The target is a STAS domain-containing protein from Gammaproteobacteria.

Target sequence: MSLELVEPGHFKLSGIINFETAPVIELQGRKLLESTSEDRWEISLRGVSQADSSALSVCLSWVRLAREHNKSICFSSMPVKLKALAQVCGIQGLINSVSCLAE

Starting antibody Fv, numbered sequentially along each chain: VH: QVQLVQSGAEVKKPGASVKVSCKGSGYTISKYGNHWVRQAPGQRLEWIGEILASATFRYYNQKFKGRVTLTVDISASTAYMELSSLRSEDTAVYYCARELSESGDGGELGVWGQGTLVTVSS VL: DVVMTQSPLSLPVTPGEPASISCRSSQSLLYFNEYDLLNWYLQKPGQSPQLLIYGASDRASGVPDRFSGSGSGTDFTLKISRVEAEDVGVYYCMQTLQDPFTFGQGTKVEIK

Modelled complex:
Amino acid sequence: MSLELVEPGHFKLSGIINFETAPVIELQGRKLLESTSEDRWEISLRGVSQADSSALSVCLSWVRLAREHNKSICFSSMPVKLKALAQVCGIQGLINSVSCLAE
Amino acid sequence: QVQLVQSGAEVKKPGASVKVSCKGSGYTISKYGNHWVRQAPGQRLEWIGEILASATFRYYNQKFKGRVTLTVDISASTAYMELSSLRSEDTAVYYCARELSESGDGGELGVWGQGTLVTVSS
Amino acid sequence: DVVMTQSPLSLPVTPGEPASISCRSSQSLLYFNEYDLLNWYLQKPGQSPQLLIYGASDRASGVPDRFSGSGSGTDFTLKISRVEAEDVGVYYCMQTLQDPFTFGQGTKVEIK
């Protein structure tokens, strides 16, 4: 389960993300993102079938990676209740700022 | 008031295409995911796909592989669904629907259009 | 595809009486170990569907509190504490965990 390139600059994250899988998913996704030439990374969460708070940590790691490489990044397919969970965890502002639907 | 107003009923022959429009008002179309759902006579609702208006992502039910195209004209606040190579089993009411909340994309379909009957007959 | 199975498919009711509709999914809809990606819609005769419940248990804006959703994982229930005449129509559950999003068969609620 991993991050996959769908189209240039567009990626899909799939599978089960938990404390056991997150480090591998983050590393493999990092390598894929670093190997791409596009200036914008659009990442869909549509393929994520199970996740815990470690999924948010993976996404934030990739936000930091994008900043380090002067790339823009956004995420899509975030259910309403996922945004509520991010608020409880104190990261709602960051999640809102990187939504692909945000202006 | 938030509203979705769809184009009128259509009668088509097998093999033709149909393009249904869905004009949104009372909200900014680029801030919400836009979905299409259909209902054949006497059948359950069936999800067709989603388009994120300002993104390049389109999500399609694989059942419609290669036959459906979703687009959005942001300046006209209008979403479109085009279904090609029509068959008699495509006869249905086609609905557009908007996500419940701004920037949400979890398939919580909070606002629906009135539906567009598409009839495919020889 | 995730299969959604509703029961009963037809539910004749007397106004003022409670009603209960079951929805089962072929796999768990639990997301982030916190909530289920399960929605309920009502399609009144001749109308478009309208959202009643999202996240298995949260009522959409304007939905009367006689509607309540419960359940988690694979088994979900919509309850109407006191059915009113305006509640007739077909009720659908919908999962949004995996593409394609899928609906149950529908439960037709009608006055007997």
């Amino acid at each position: 389960m991993s991050l996959e390139l769908v189209e240039p600059g567009h990626f899909k994250l799939s599978g089960i993300i938990n404390f056991e899988t997150a480090p591998v998913i983050e590393l493999q996704g990092r390598k894929l993102l670093e190997s791409t030439s596009e200036d914008r990374w659009e990442i869909s969460l549509r393929g994520v079938s199970q996740a815990d708070s470690s999924a948010l940590s993976v996404c934030l790691s990739w936000v930091r990676l994008a900043r380090e490489h002067n790339k823009s990044i956004c995420f899509s397919s975030m259910p309403v209740k996922l945004k509520a969970l991010a608020q409880v965890c104190g990261i709602q502002g960051l999640i809102n700022s990187v939504s692909c639907l945000a202006e | 008031q938030v509203q979705l107003v769809q184009s009128g009923a259509e009668v088509k022959k097998p093999g033709a295409s149909v393009k249904v429009s869905c004009k949104g008002s009372g909200y900014t179309i680029s801030k919400y995911g836009n979905h299409w759902v259909r209902q054949a006579p006497g059948q359950r609702l069936e999800w067709i796909g989603e388009i994120l208006a300002s993104a390049t992502f389109r999500y399609y039910n694989q059942k419609f592989k290669g036959r459906v195209t979703l687009t959005v004209d942001i300046s006209a606040s209008t979403a479109y669904m085009e279904l090609s190579s029509l068959r008699s089993e495509d006869t249905a009411v086609y609905y557009c629907a908007r996500e419940l909340s701004e920037s949400g994309d979890g398939g919580e379909l909070g606002v629906w259009g009135q539906g567009t009957l598409v009839t495919v007959s020889s | 595809d995730v299969v959604m199975t509703q029961s009963p498919l037809s539910l004749p009711v007397t106004p003022g009486e409670p009603a209960s509709i079951s929805c089962r999914s072929s796999q768990s809809l639990l997301y982030f170990n916190e909530y289920d990606l399960l929605n309920w819609y009502l399609q009144k005769p001749g109308q478009s569907p309208q959202l009643l419940i999202y996240g298995a248990s949260d009522r959409a804006s304007g939905v009367p509190d006689r509607f309540s959703g419960s359940g988690s994982g694979t088994d979900f229930t919509l309850k109407i504490s006191r059915v009113e005449a305006e509640d007739v129509g077909v009720y659908y559950c919908m999962q949004t965990l995996q593409d394609p999003f899928t609906f149950g068969q529908g439960t037709k609620v009608e006055i007997k």

All structures and binding effects here are computed predictions, not measurements.

## Trial 1: VH S54R and G104P

The variant with VH S54R and G104P is predicted to bind better than the starting design. VH Ser54 only grazes target Cys100 and Leu101, whereas arginine packs against Leu101, plausibly thanks to its longer reach. VH Pro104 just brushes target Val80 but may stiffen its loop. The pose also shifts, and neither mutation can be credited alone. Both are kept, making this variant the incumbent.

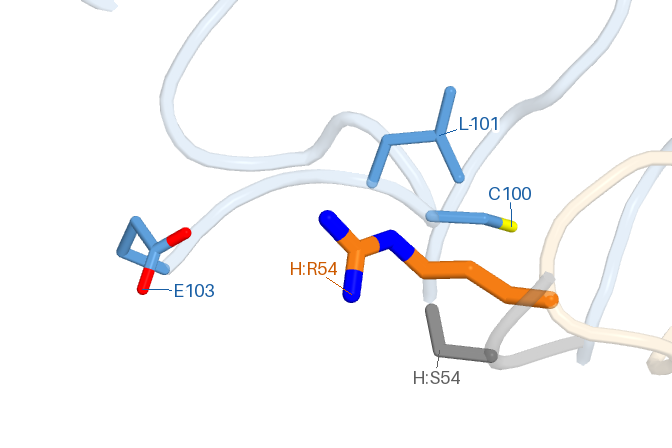
VH S54R near target Cys100, Leu101 and Glu103, with the old side chain gray, the new one orange and target residues blue. Dashes in these pictures mark polar contacts in a single prediction; the text counts only contacts that most of the models share.

## Trial 2: VL D99E

With VL D99E, the antibody is expected to grip far more loosely than the incumbent. VL Asp99 forms salt bridges with target Lys12 and Arg46, but the glutamate variant cannot be placed reliably. The charge is unchanged, so the extra length is the likely problem. Aspartate stays.

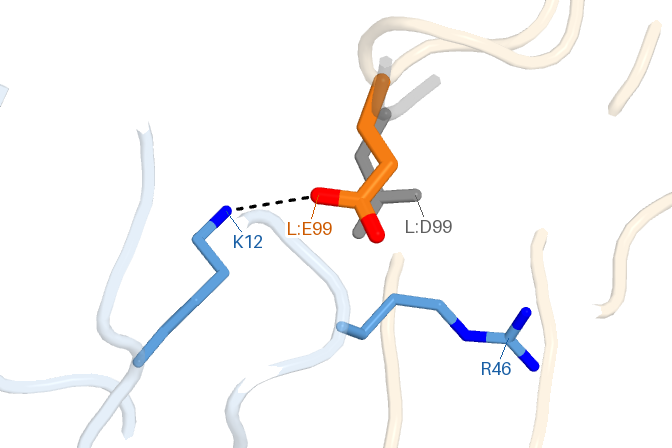
VL D99E with target Lys12 and Arg46.

## Trial 3: VH G33Y and VL Y31R

Together, VH G33Y and VL Y31R appear to boost predicted binding greatly. VH Gly33 has no stable contact, while tyrosine lies against target Arg46 and hydrogen-bonds to target Ser77. VL Arg31 preserves the old tyrosine's packing against target Ser49, adding contact with Pro79 and a hydrogen bond to the Val48 backbone. Either set of new contacts could explain the gain, and both mutations join the incumbent.

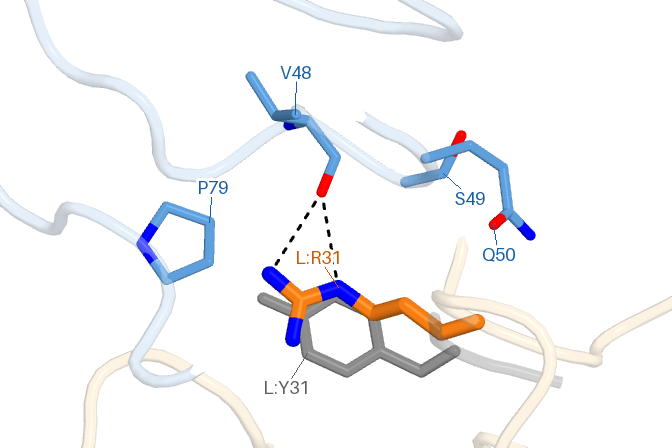
VL Y31R with target Val48, Ser49, Gln50 and Pro79.

## Trial 4: VH F57Y and VL L97V

Combining VH F57Y and VL L97V gives a worse predicted binder than the incumbent. VH Phe57 rests on target Lys12 and Ser44; tyrosine instead hydrogen-bonds to Lys12 and packs against Ser44 and Arg46. Shortening VL Leu97 to valine nearly removes its contact with target Ser49. Lost packing may outweigh the new hydrogen bond, and neither mutation is kept.

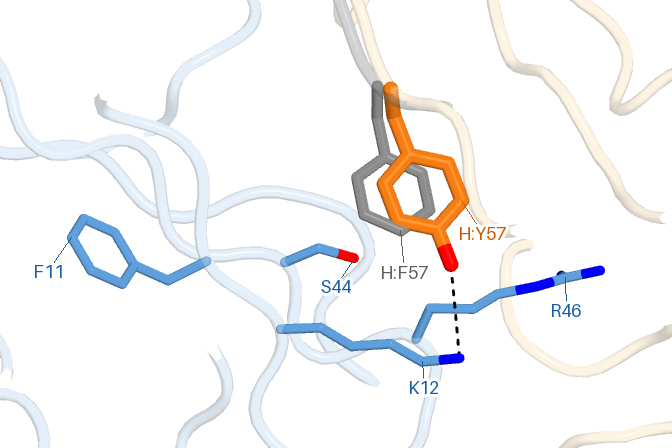
VH F57Y with target Phe11, Lys12, Ser44 and Arg46.

## Trial 5: VH D105R

Once VH D105R is made, the modelled grip is far looser. VH Asp105 sits against target Pro79 and Val80 and hydrogen-bonds to the Val80 backbone, while arginine finds no lasting partner. A short carboxylate can accept a hydrogen bond from a backbone amide and arginine's side chain cannot, which probably explains the loss. The incumbent stands.

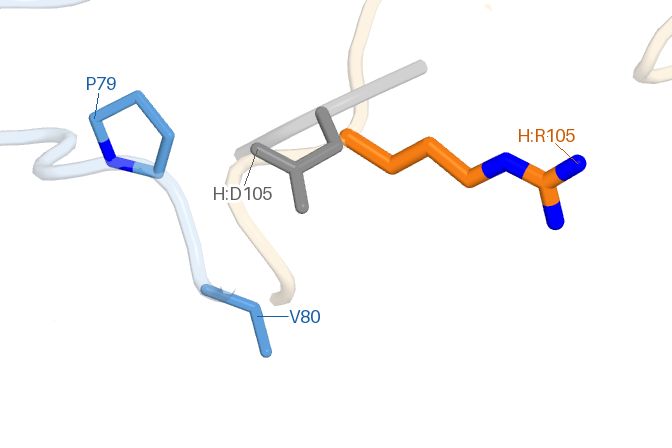
VH D105R with target Pro79 and Val80.

## Trial 6: VL D99Y and F101Y

VL D99Y with F101Y appears to compromise predicted binding severely. VL Tyr99 still touches target Lys12 but gives up the salt bridge. VL Tyr101 hydrogen-bonds to target Arg46, which phenylalanine only skims. Elsewhere, VH Phe57 loses target Lys12 and VH Tyr59 loses target Glu4, suggesting that the added bulk disturbs neighboring contacts. Both mutations are dropped.

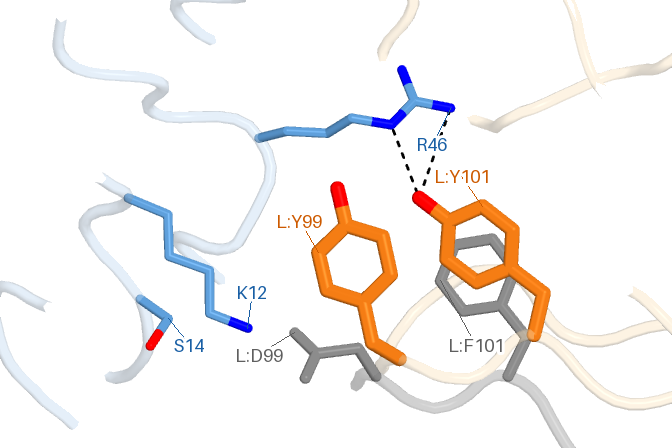
VL D99Y and F101Y with target Lys12, Ser14 and Arg46.

## Trial 7: VH T56D and VL R31T

The variant carrying VH T56D and VL R31T is computed to bind far worse than the incumbent. VH Thr56 packs against target His10 and bonds to it through the backbone, while VL Arg31 engages target Val48, Ser49 and Pro79. Threonine may be too short to replace that arginine, but the variant has no dependable pose to show the cause. Neither mutation is retained.

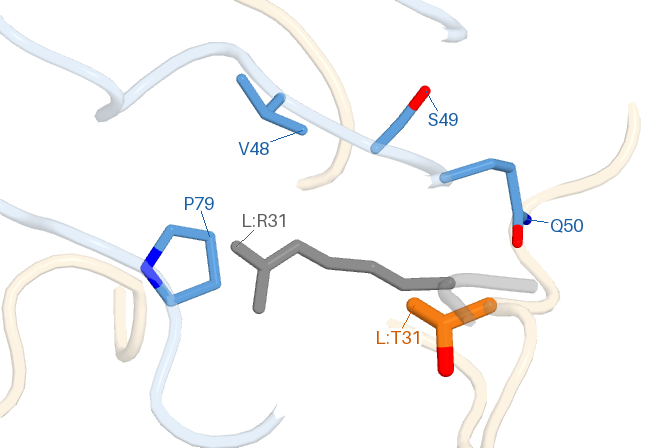
VL R31T, laid onto the incumbent's pose, with target Val48, Ser49, Gln50 and Pro79.

## Trial 8: VH T56R

With VH T56R, the antibody is predicted to hold the target more tightly. Arginine gives up threonine's packing against target His10 but keeps the backbone hydrogen bond and adds a salt bridge to target Glu42. That pairing seems to outweigh the nearby positive charge of target Arg40. VH Phe57 also gains contact with target Arg46, and VH Arg58 with target Glu7. This becomes the incumbent.

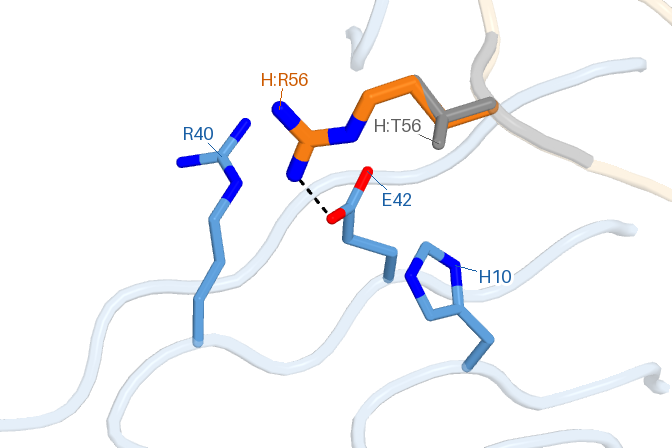
VH T56R with target His10, Arg40 and Glu42.

## Trial 9: VH F57M and E99I

VH F57M plus E99I appears to weaken computed binding sharply. Methionine replaces a ring that spans target Lys12, Ser44 and Arg46, and isoleucine cannot reproduce the salt bridge from VH Glu99 to target Arg46. No convincing bound arrangement emerges, and either loss could be responsible. The incumbent is unchanged.

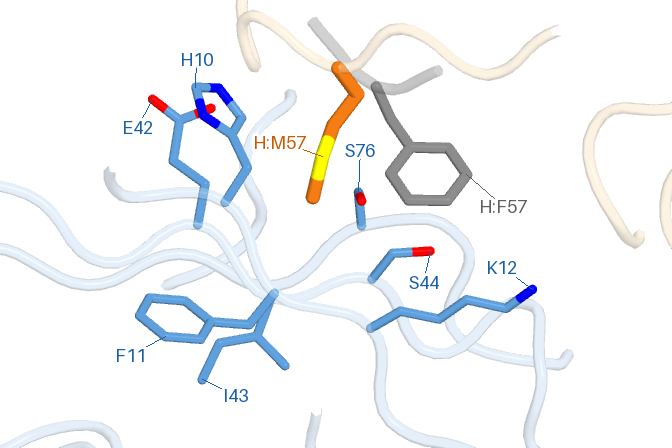
VH F57M with target His10, Phe11, Lys12, Glu42, Ile43, Ser44 and Ser76.

## Trial 10: VH F57L and VL F32D

Pairing VH F57L with VL F32D yields a far worse predicted binder. The VH Phe57 ring is again removed, along with that of VL Phe32, which nestles among target Ser49, Gln50, Ala51, Pro79 and Lys81. A small, charged aspartate probably cannot cover that surface, although the variant's placement is too uncertain to tell. Both phenylalanines stay.

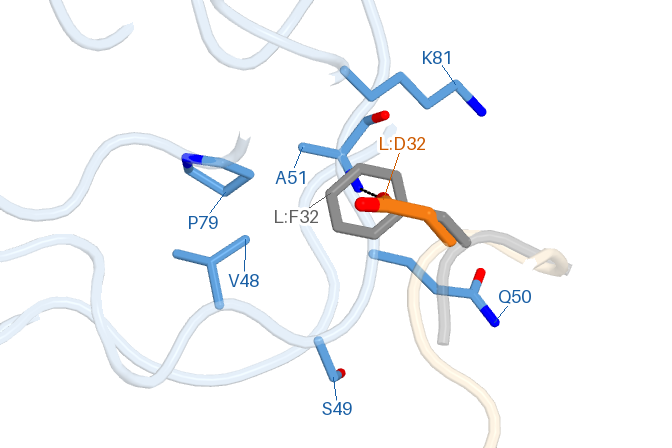
VL F32D with target Val48, Ser49, Gln50, Ala51, Pro79 and Lys81.

## Trial 11: VH E99D and VL R31Y

After VH E99D and VL R31Y, the expected grip is about as tight as the incumbent's. VH Asp99 maintains the salt bridge to target Arg46. VL Tyr31 keeps target Ser49 but loses Pro79 and the Val48 hydrogen bond, perhaps offset by new contacts from its loop neighbors. This hints that VH Tyr33 matters more to the gain in trial 3. Neither mutation is adopted.

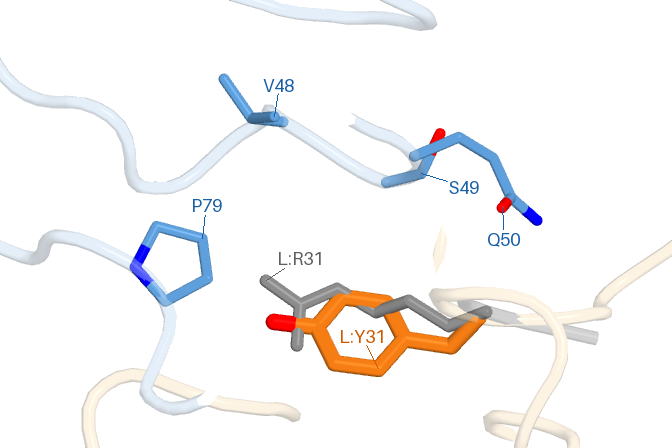
VL R31Y with target Val48, Ser49, Gln50 and Pro79.

## Trial 12: VH L52S and R54N

VH L52S with R54N appears to reduce predicted binding greatly. Serine loses the faint contact of VH Leu52 with target Ser77, while VH Asn54 still packs against target Leu101. These local changes hardly explain the drop. The cost may be indirect, since VH Phe57 and Pro104 both lose contacts with target Arg46. The pair is discarded.

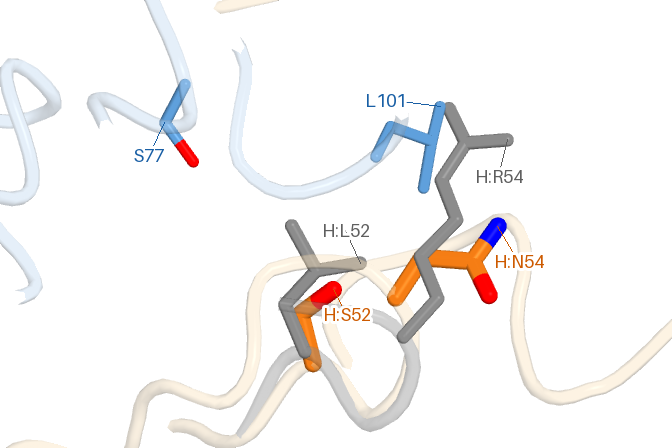
VH L52S and R54N with target Ser77 and Leu101.

## Trial 13: VH R54K and VL D99A

The variant with VH R54K and VL D99A is modelled as about as good a binder as the incumbent. Lysine, like arginine, lays a long side chain against target Leu101. VL Ala99 forfeits the salt bridge to target Lys12, so that bridge looks dispensable here. Alongside the glutamate and tyrosine variants, this suggests that size matters more than charge at VL 99. The incumbent remains.

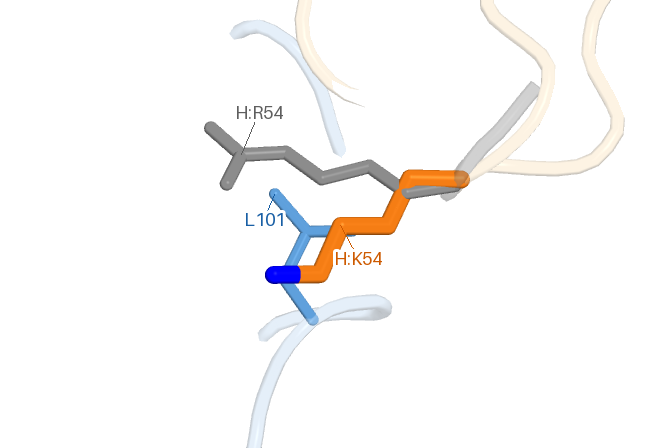
VH R54K with target Leu101.

## Trial 14: VL N33Y

Once VL N33Y is made, the predicted grip is about the same. VL Asn33 has a backbone hydrogen bond to target Gln50, whereas tyrosine packs against that residue. The exchange seems roughly even, and asparagine stays.

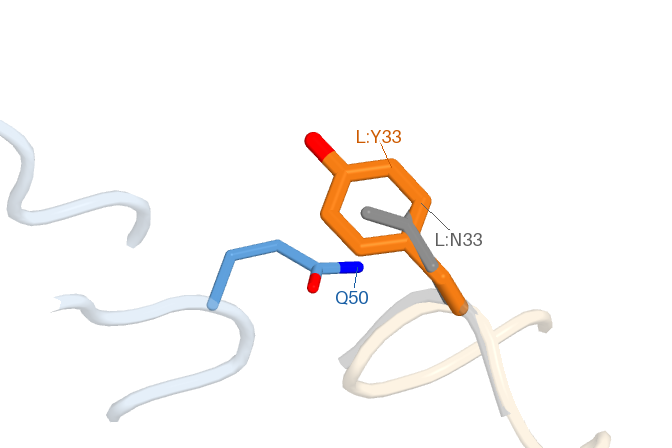
VL N33Y with target Gln50.

## Trial 15: VH Y33Q and G106Q

VH Y33Q with G106Q appears to compromise modelled binding heavily. VH Gln33 scarcely reaches target Arg46 and Ser77, both of which tyrosine engages. VH Gln106, unlike glycine, packs against and hydrogen-bonds to target Arg46, but VH Phe57 and Tyr59 lose contacts. The new bond apparently cannot cover these losses, and neither mutation is kept.

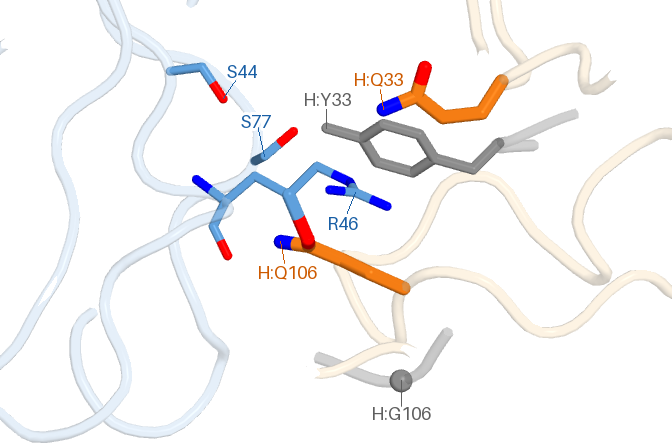
VH Y33Q and G106Q with target Ser44, Arg46 and Ser77.

## What this target wants

The best design carries VH G33Y, S54R, T56R and G104P plus VL Y31R, and is predicted to bind far better than the start.

Final sequence: VH: QVQLVQSGAEVKKPGASVKVSCKGSGYTISKYYNHWVRQAPGQRLEWIGEILARARFRYYNQKFKGRVTLTVDISASTAYMELSSLRSEDTAVYYCARELSESPDGGELGVWGQGTLVTVSS VL: DVVMTQSPLSLPVTPGEPASISCRSSQSLLRFNEYDLLNWYLQKPGQSPQLLIYGASDRASGVPDRFSGSGSGTDFTLKISRVEAEDVGVYYCMQTLQDPFTFGQGTKVEIK

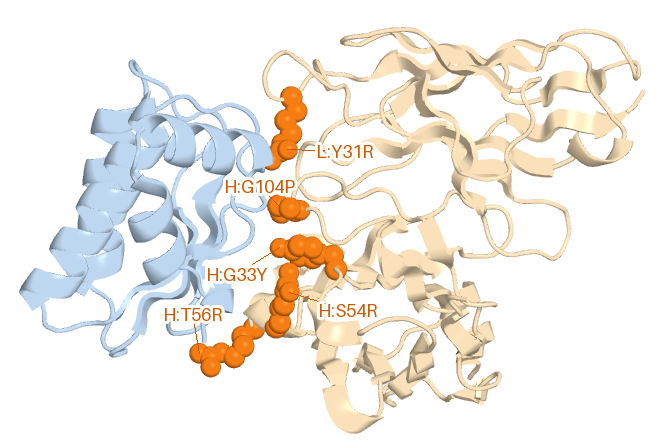
The final complex, with the target pale blue, the antibody pale orange and side chains that differ from the start as orange spheres.

The predictions favor surrounding target Arg46 with acids and aromatic rings: VH Glu50 and Glu99 supply salt bridges, and VH Tyr33 and Phe57 supply packing. They also favor arginine at VH 56 to reach target Glu42, a long arginine or lysine at VH 54 against target Leu101, and aspartate at VH 105 for the target's Val80 backbone. VL Phe32 covers the target loops around Ser49 and Pro79, while VL Glu34 pairs with target Lys81.

There appears to be room for aspartate at VH 99, tyrosine at VL 31 or 33, and alanine at VL 99. The clearest things to avoid are a longer side chain at VL 99 and arginine at VH 105. Removing the rings at VH 33, VH 57 or VL 32, or placing short polar residues at VH 52 and 54, is also disfavored, though that evidence comes only from paired mutations.